The starting design was a 76-residue minibinder that lay against the strands of an ATP-binding cassette domain-containing protein from Streptosporangiales. All structures and outcomes described here were computed, and none was tested by experiment.

Target sequence: MAYLNPEATTPDLDEAAAAVGLQELVERLGGYETGIPPGGGDLSQGERQLITLARAYLSPAPVIVLDEATSHLDPATEARAENALATRSGTLIVIAHRITSAERAHQVLLLDGPVPLLGTHETLQTRSETYADLVGHWHT

Starting design: QHHHERQTIALGGGAKNPTVDFLFEPNKGDDPDSSILTITVTYYVEDKDGKEEEVVVTLIITVEPKRLEILHIRNQ

A model of the two together, with the target as the first chain:
């Protein structure tokens, strides 16, 4: 049984694996048809998250919500997977405790105080000293 | 028609105990080929007296196509 998507073609599987950065893991597992036990077997928490994100990449759902779905990924791996999901038609919603991916978002809802702010990465930098400081520290 | 919408809900250090609720329902009015996603975020902050106060914010998003399906990926 294919662990990413049993109904996907090999070109679709190759695209998803490349997009989220699963190629080395897929090779180590012996391809797309390898059996993976419930709970992921010997896979790390980050590897299980990447497999789940590849499944989401292949999903026809019009709305995807990532709710701490990248918490065990390093920042570069997180960015790659989030960008891959953002290429899909539809809506991607990311719930994050750090604003590491906000630069690429169409809209950002900042929950930092008694008055939440809705804007873009660019507008929030001028409307919120807290946000601007976070971005400045982030890029220094 | 390709619609690429990316929304980020960023949790700053001042937001405590956040919850996010989703309500997905058909658009019965102006665009019958779409659906309405209502996102309700509830979190808590300390006021100047040190007391916790509840903050509720609502986002309303029109989603195409009309399919009423959300893939909610939650680790844990």
């Amino acid at each position: 049984m294919a662990y990413l998507n049993p109904e996907a073609t090999t070109p679709d599987l190759d695209e998803a694996a490349a997009a989220v950065g699963l190629q080395e893991l897929v090779e180590r597992l012996g391809g797309y048809e390898t059996g993976i036990p419930p709970g992921g077997g010997d896979l790390s928490q980050g590897e299980r998250q990447l497999i789940t994100l590849a499944r989401a990449y292949l999903s026809p759902a019009p709305v995807i919500v990532l709710d701490e779905a990248t918490s065990h990924l390093d920042p570069a791996t997180e960015a790659r997977a989030e960008n891959a999901l953002a290429t899909r038609s539809g809506t991607l919603i990311v719930i994050a405790h750090r604003i590491t991916s906000a630069e690429r978002a169409h809209q950002v809802l900042l929950l930092d105080g008694p008055v939440p702010l809705l804007g873009t990465h660019e507008t929030l930098q001028t409307r919120s000293e807290t946000y601007a400081d976070l971005v400045g520290h982030w890029h220094t | 028609q390709h619609h690429h919408e990316r929304q980020t809900i960023a949790l700053g250090g001042g937001a405590k105990n956040p919850t996010v609720d989703f309500l997905f329902e058909p658009n019965k009015g102006d665009d019958p080929d779409s659906s309405i996603l209502t996102i309700t975020v509830t979190y808590y902050v300390e006021d100047k007296d040190g007391k916790e106060e509840e903050v509720v914010v609502t986002l309303i998003i029109t989603v195409e196509p009309k399919r009423l399906e959300i893939l909610h990926i939650r680790n844990q």

The binder's first strand ran between two target strands, making backbone hydrogen bonds with Leu92 to Ala96 on one side and His106 to Leu111 on the other. Its fifth strand paired with target Val63 to Asp67, while the intervening strands covered a largely hydrophobic surface. Each variant was built on the best design so far and compared with it.

The first substitution was Leu11Ile, in the first strand, where leucine had touched target His97 and Leu111. It was predicted to make a far tighter binder and was kept. Isoleucine lay against target Leu109 and Leu111 and added a backbone bond to Val94, while binder Gln7 and Ile9 moved to partners two residues earlier in the target. The new side chain apparently favored a different strand register, the alignment of one strand along another.

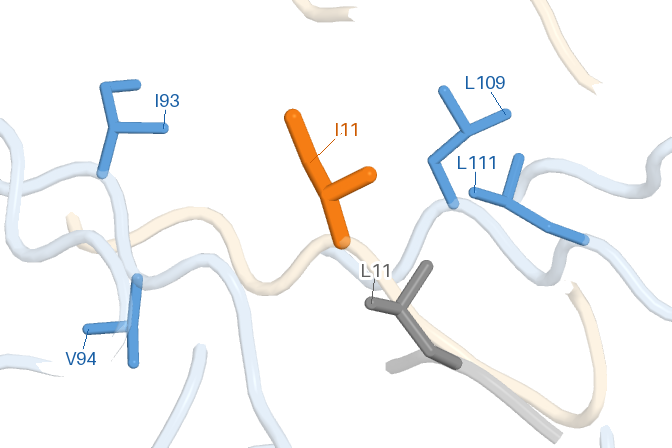
Leu11Ile, with the old binder laid onto the new pose, shows the old side chain in gray, the new in orange, and target Ile93, Val94, Leu109 and Leu111 in blue. Throughout, dashed lines are the polar contacts of just the one model drawn; a bond that most other predictions lack is treated as absent in the text.

Gln7Asn was paired with Val57Tyr. The glutamine had hydrogen-bonded to target Thr91, and the fourth-strand valine had touched target Leu109 and Pro116. The change seemed to hurt predicted binding and was dropped. Tyrosine kept the valine's partners, but the shorter asparagine lost Thr91, and binder Phe24 lost target Pro62 and Val63. Either substitution could have been responsible.

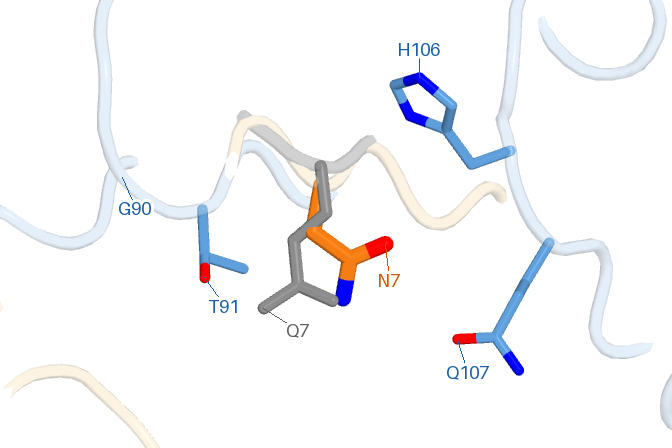
Gln7Asn is shown with target Gly90, Thr91, His106 and Gln107.

Arg6Asn, Ile9Glu and Val41Thr replaced residues that had met target Thr87 and Arg88, Ile93, and Leu111, respectively. Against the best design so far, this variant ranked far lower for predicted binding. It could not be placed reliably on the target. A charge facing hydrophobic Ile93 was a plausible cause, though no substitution was tested alone.

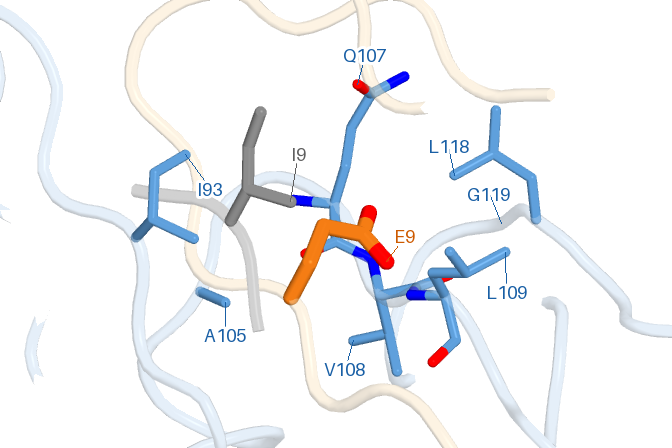
Ile9Glu, laid onto the earlier pose, appears near target Ile93, Gln107 and Leu109.

Val20Thr, Leu59Ile and Glu69Val altered the binder's contacts with target Ile95, Leu118 and Ala61, respectively. The modelled variant probably bound far worse. Its position was too uncertain to assign contacts, but a hydroxyl beside Ile95 or altered branching beside Leu118 might have disturbed the hydrophobic fit.

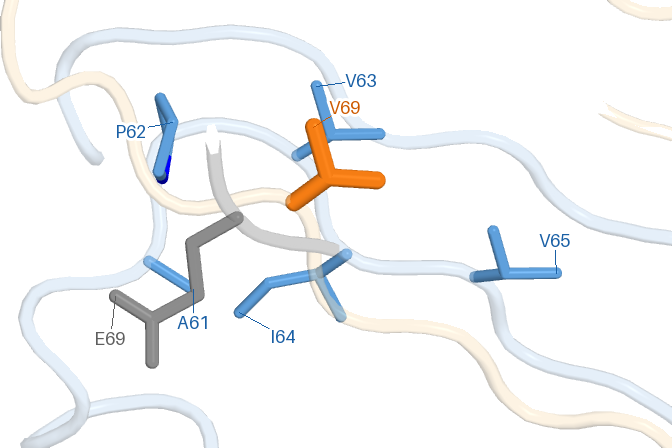
Glu69Val, laid onto the earlier pose, appears beside target Ala61 to Val65.

In the fifth strand, His72Arg replaced a histidine that touched target Val65 and hydrogen-bonded to Asp67. The expected binding was neither tighter nor looser, and the variant was set aside. Arginine kept the Val65 contact and formed a salt bridge with Asp67, apparently an even trade between polar interactions.

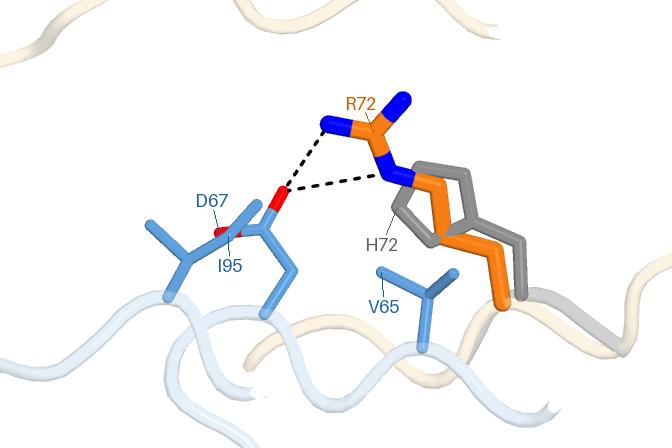
His72Arg is shown with target Val65, Asp67 and Ile95.

Ile11Val shortened the side chain resting on target Leu109 and Leu111. This seemed to weaken predicted binding, so isoleucine stayed. Valine lost both contacts and the backbone bond to target Val94, and touched His97 as leucine had. Since valine shares isoleucine's beta branching and leucine shares its size, neither property alone appeared sufficient.

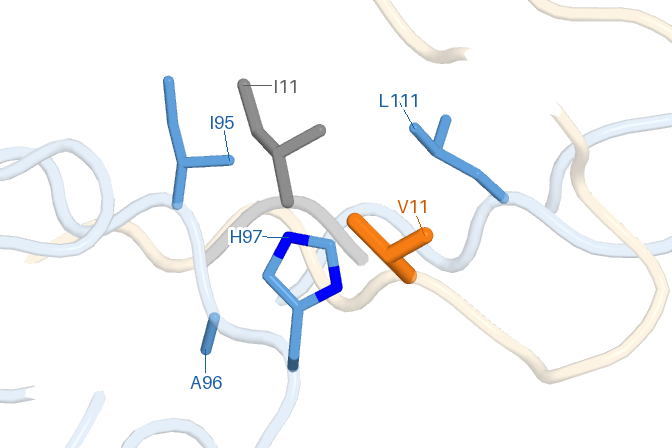
Ile11Val, with the old binder laid onto the new pose, appears near target Ala96, His97 and Leu111.

Gly13Phe, Phe24Met and His72Arg came together. The loop glycine had only grazed target Leu110 and Leu111, the phenylalanine had met target Pro62 and Val63, and the histidine target Val65 and Asp67. The variant ranked higher for predicted binding, and all three were carried forward. The new ring nestled among target Ala96, His97, Arg98, Ile99, Ala102 and Val108. Methionine kept only Val63, and arginine formed its salt bridge. As His72Arg alone had been neutral, filling this pocket was a likely explanation, although Phe24Met could have contributed.

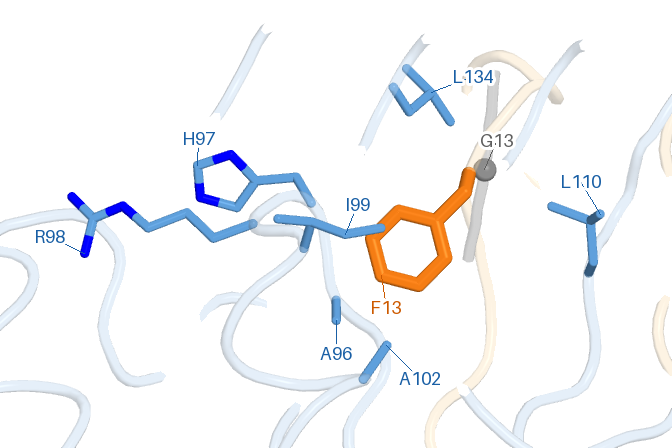
Gly13Phe is shown with target Ala96 to Ile99 and Ala102.

Glu64Phe and Pro65Ser changed a binder loop, where glutamate had brushed target Pro62 and Gly90, and proline had rested on Pro62. By prediction, the variant probably bound better, and it became the best design so far. Serine still touched Pro62 and phenylalanine found no lasting partner, so the contacts did not explain the gain.

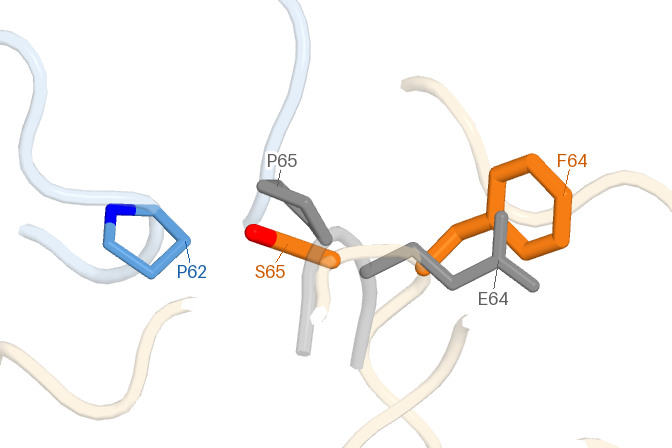
Pro65Ser and Glu64Phe are shown with target Pro62.

Glu69Lys reversed the charge of a loop residue lying against target Ala61. It left predicted binding neither tighter nor looser and was not kept. Lysine made the same contact, suggesting that the sign of the charge mattered little there.

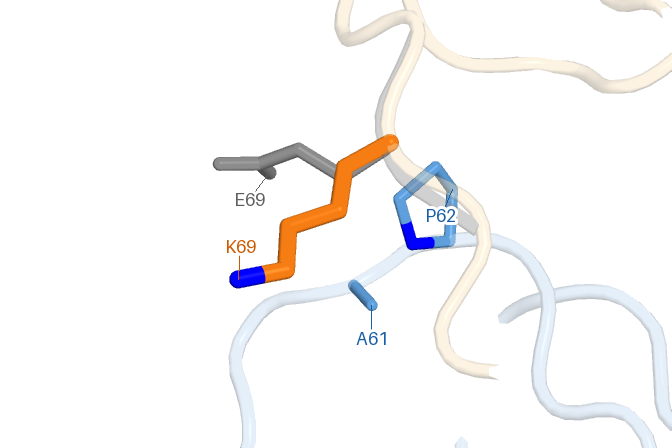
Glu69Lys appears beside target Ala61 and Pro62.

The next variant combined Gln7Thr, Gly12Ala and Arg67Ile. Glutamine had bonded to target Thr91, glycine to the backbone of target Leu109 and Leu111, and arginine to that of target Pro60. The combination seemed to hurt computed binding. The first strand kept its backbone bonds, but the Thr91 and Pro60 contacts vanished, and binder Phe13 exchanged target Ala96, Arg98 and Ile99 for Ile95 and Leu111. The methyl group added next door may have displaced the ring.

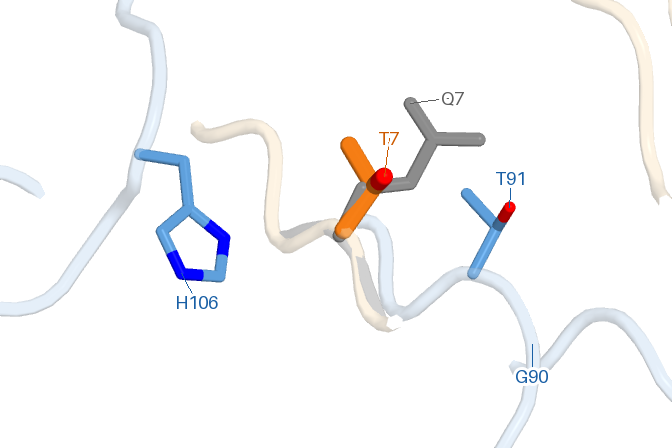
Gln7Thr is shown with target Gly90, Thr91 and His106.

Gln7Asn, Phe13Tyr and Val45Ser changed residues that had engaged target Thr91, the pocket around Ala102, and Gly113 and Pro114, respectively. The variant ranked about equally for predicted binding and was set aside. Tyrosine occupied the pocket and hydrogen-bonded to the backbone of target Arg98 and Ala102, while asparagine lost Thr91 and serine lost Pro114. These effects may have cancelled, or each may have been small.

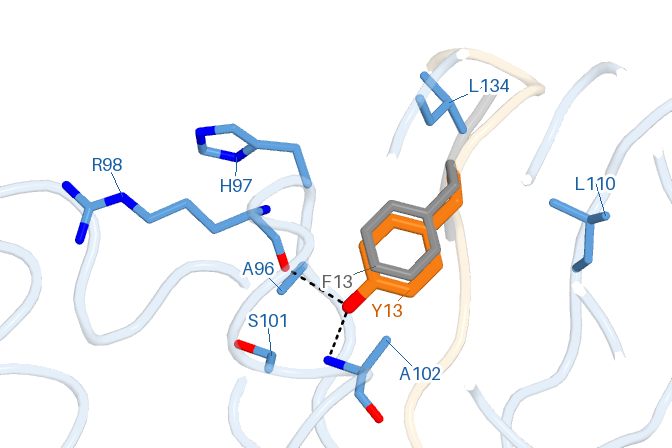
Phe13Tyr appears among target Ala96, His97, Arg98 and Ala102.

Ile11Tyr, Gly12Trp and Ser65Met each added bulk. Isoleucine had by now touched target Ile93, Leu109 and Leu111, glycine had paired with the backbone of both leucines, and serine had met target Pro62. The modelled variant probably bound worse. Tryptophan reached target His97, Leu110 and Leu134, and methionine reached Ser89, but tyrosine lost Leu111 and binder Phe13 lost target Ala96. Crowding along the first strand may have outweighed the added contacts.

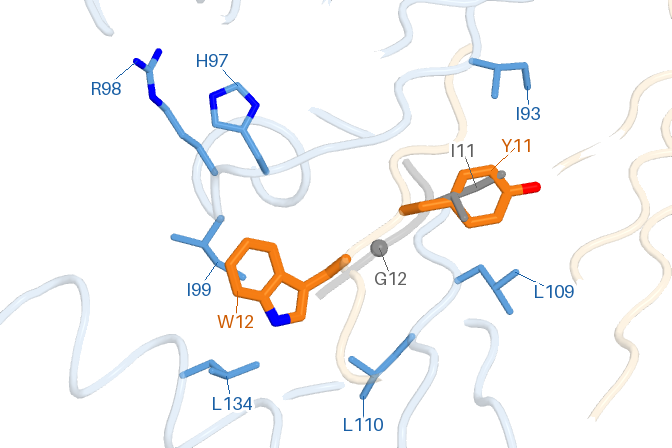
Ile11Tyr and Gly12Trp are shown with target Ile93, His97, Leu109, Leu110 and Leu134.

Ile11Val, Phe13Thr and Val55Leu replaced that same isoleucine, the ring in the pocket, and a valine touching target Pro114 and Pro116. Together they were predicted to make a looser binder. The new valine again turned to target His97, threonine only skimmed target Asp112, and leucine lost Pro116. The result matched that of Ile11Val alone, and the emptied pocket may have added to the cost.

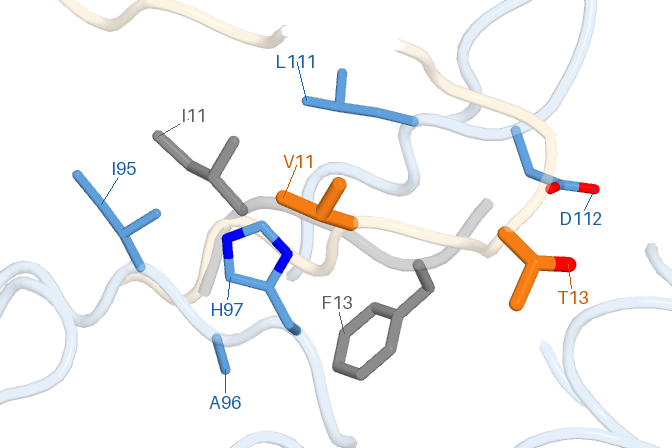
Phe13Thr and Ile11Val, with the old binder laid onto the new pose, appear near target His97, Leu111 and Asp112.

Pro18Phe and Asn75Asp changed a loop proline touching target Leu111 and a fifth-strand asparagine that met target Glu68 and hydrogen-bonded to Ser71. The pair seemed to do nothing for predicted binding and was not kept. Phenylalanine gained target Ile95, whereas aspartate lost the Ser71 bond and brought a like charge near Glu68, possibly offsetting the extra hydrophobic contact.

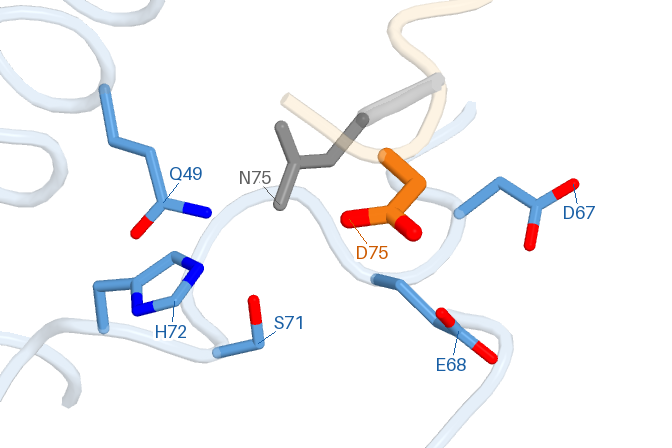
Asn75Asp is shown with target Asp67, Glu68 and Ser71.

His3Asn, Gln7Arg and Arg67Asp replaced a histidine with no consistent partner and the residues bonded to target Thr91 and Pro60. For predicted binding, the variant ranked level with the best design so far, which was retained. Both bonds disappeared, while position 7 kept its backbone pairing and binder Phe22 gained target Ile95. Neither lost bond therefore appeared essential.

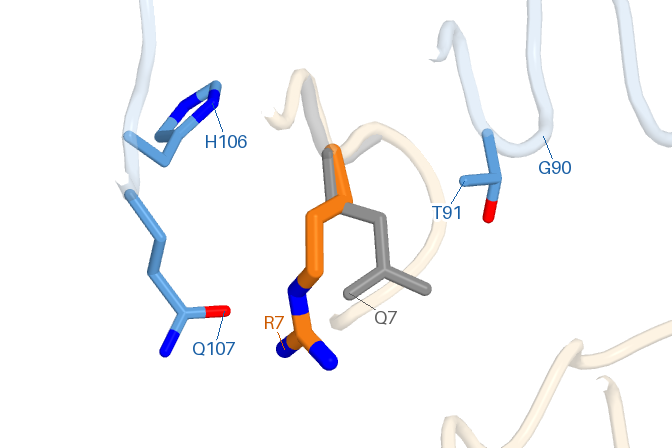
Gln7Arg appears with target Gly90, Thr91, His106 and Gln107.

Arg6Gln, Met24Lys and Val55Asn altered residues lying against target Thr87 and Arg88, Val63, and Pro114 and Pro116, respectively. As modelled, the variant probably bound less well. Glutamine lost Arg88, lysine remained beside Val63, and asparagine bonded to the Pro114 backbone but lost Pro116. Placing polar groups over hydrophobic surface was a likely cost.

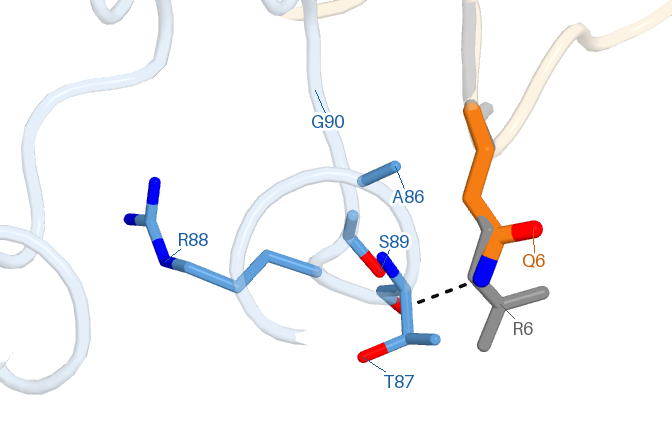
Arg6Gln is shown beside target Ala86 to Gly90.

Leu71Tyr enlarged a fifth-strand residue touching target Ala56 and Ile64. Expected binding was neither tighter nor looser, so leucine stayed. Tyrosine preserved those contacts and the backbone pairing and also reached target Ser59, suggesting that the site had room for a ring but no need of one.

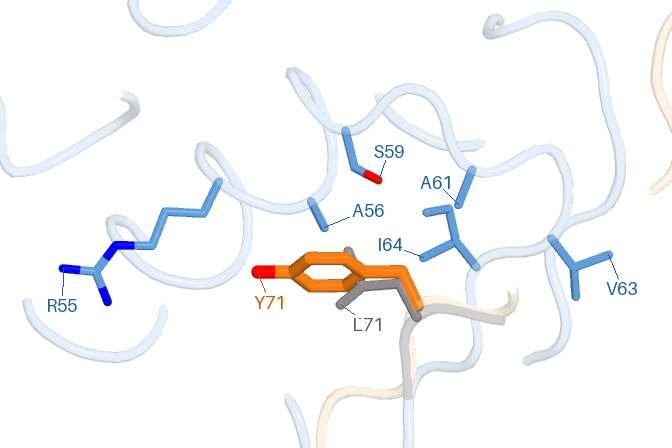
Leu71Tyr appears with target Ala56, Ser59 and Ile64.

Arg6Phe and Thr8Ile made the first strand more hydrophobic. Arginine had touched target Thr87 and Arg88, and threonine target Leu92 and Ala105. The change seemed to make no difference to computed binding and was dropped. Both new side chains reached target Ala86, but arginine's hydrogen bond to the Thr87 backbone was lost, perhaps balancing the gain.

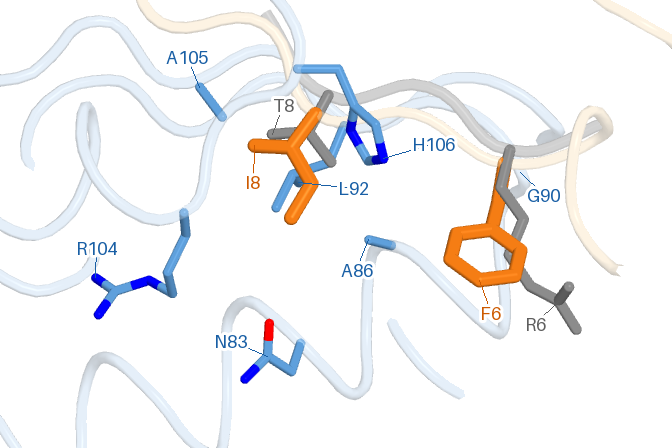
Thr8Ile and Arg6Phe are shown with target Ala86, Gly90, Leu92 and Ala105.

The best design overall carried Leu11Ile, Gly13Phe, Phe24Met, Glu64Phe, Pro65Ser and His72Arg. It ranked far above the start for predicted binding, and its interface was modelled with confidence.

Final design: QHHHERQTIAIGFGAKNPTVDFLMEPNKGDDPDSSILTITVTYYVEDKDGKEEEVVVTLIITVFSKRLEILRIRNQ

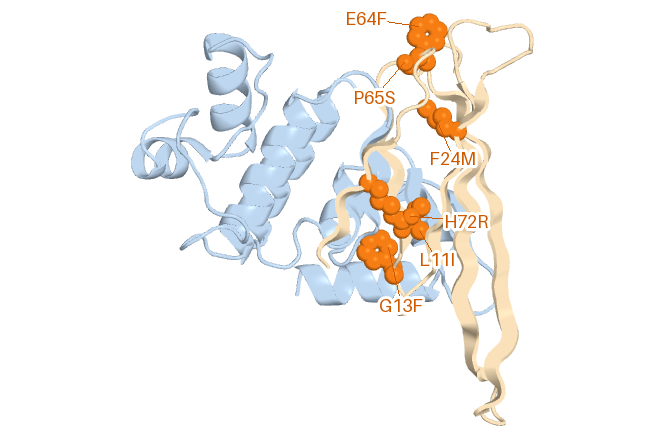
The final complex shows the target in pale blue and the binder in pale orange, with side chains that differ from the start as orange spheres.

The predictions favored a binder held by backbone pairing along its first and fifth strands. The clearest side-chain preference was isoleucine at binder position 11, against target Ile93, Leu109 and Leu111. Combined substitutions pointed less directly to glycine at 12 and to phenylalanine or tyrosine at 13, in the pocket around target Ala102. They also supported hydrophobic residues at binder positions 9, 20, 24, 41, 55 and 59, while Phe64 with Ser65 was favored for reasons unclear. Binder position 69 accepted either charge, 71 accepted leucine or tyrosine, and 72 accepted histidine or arginine opposite target Asp67. The predictions argued against leucine or valine at 11, added bulk across 11 and 12, and polar or charged side chains over the target's hydrophobic strands.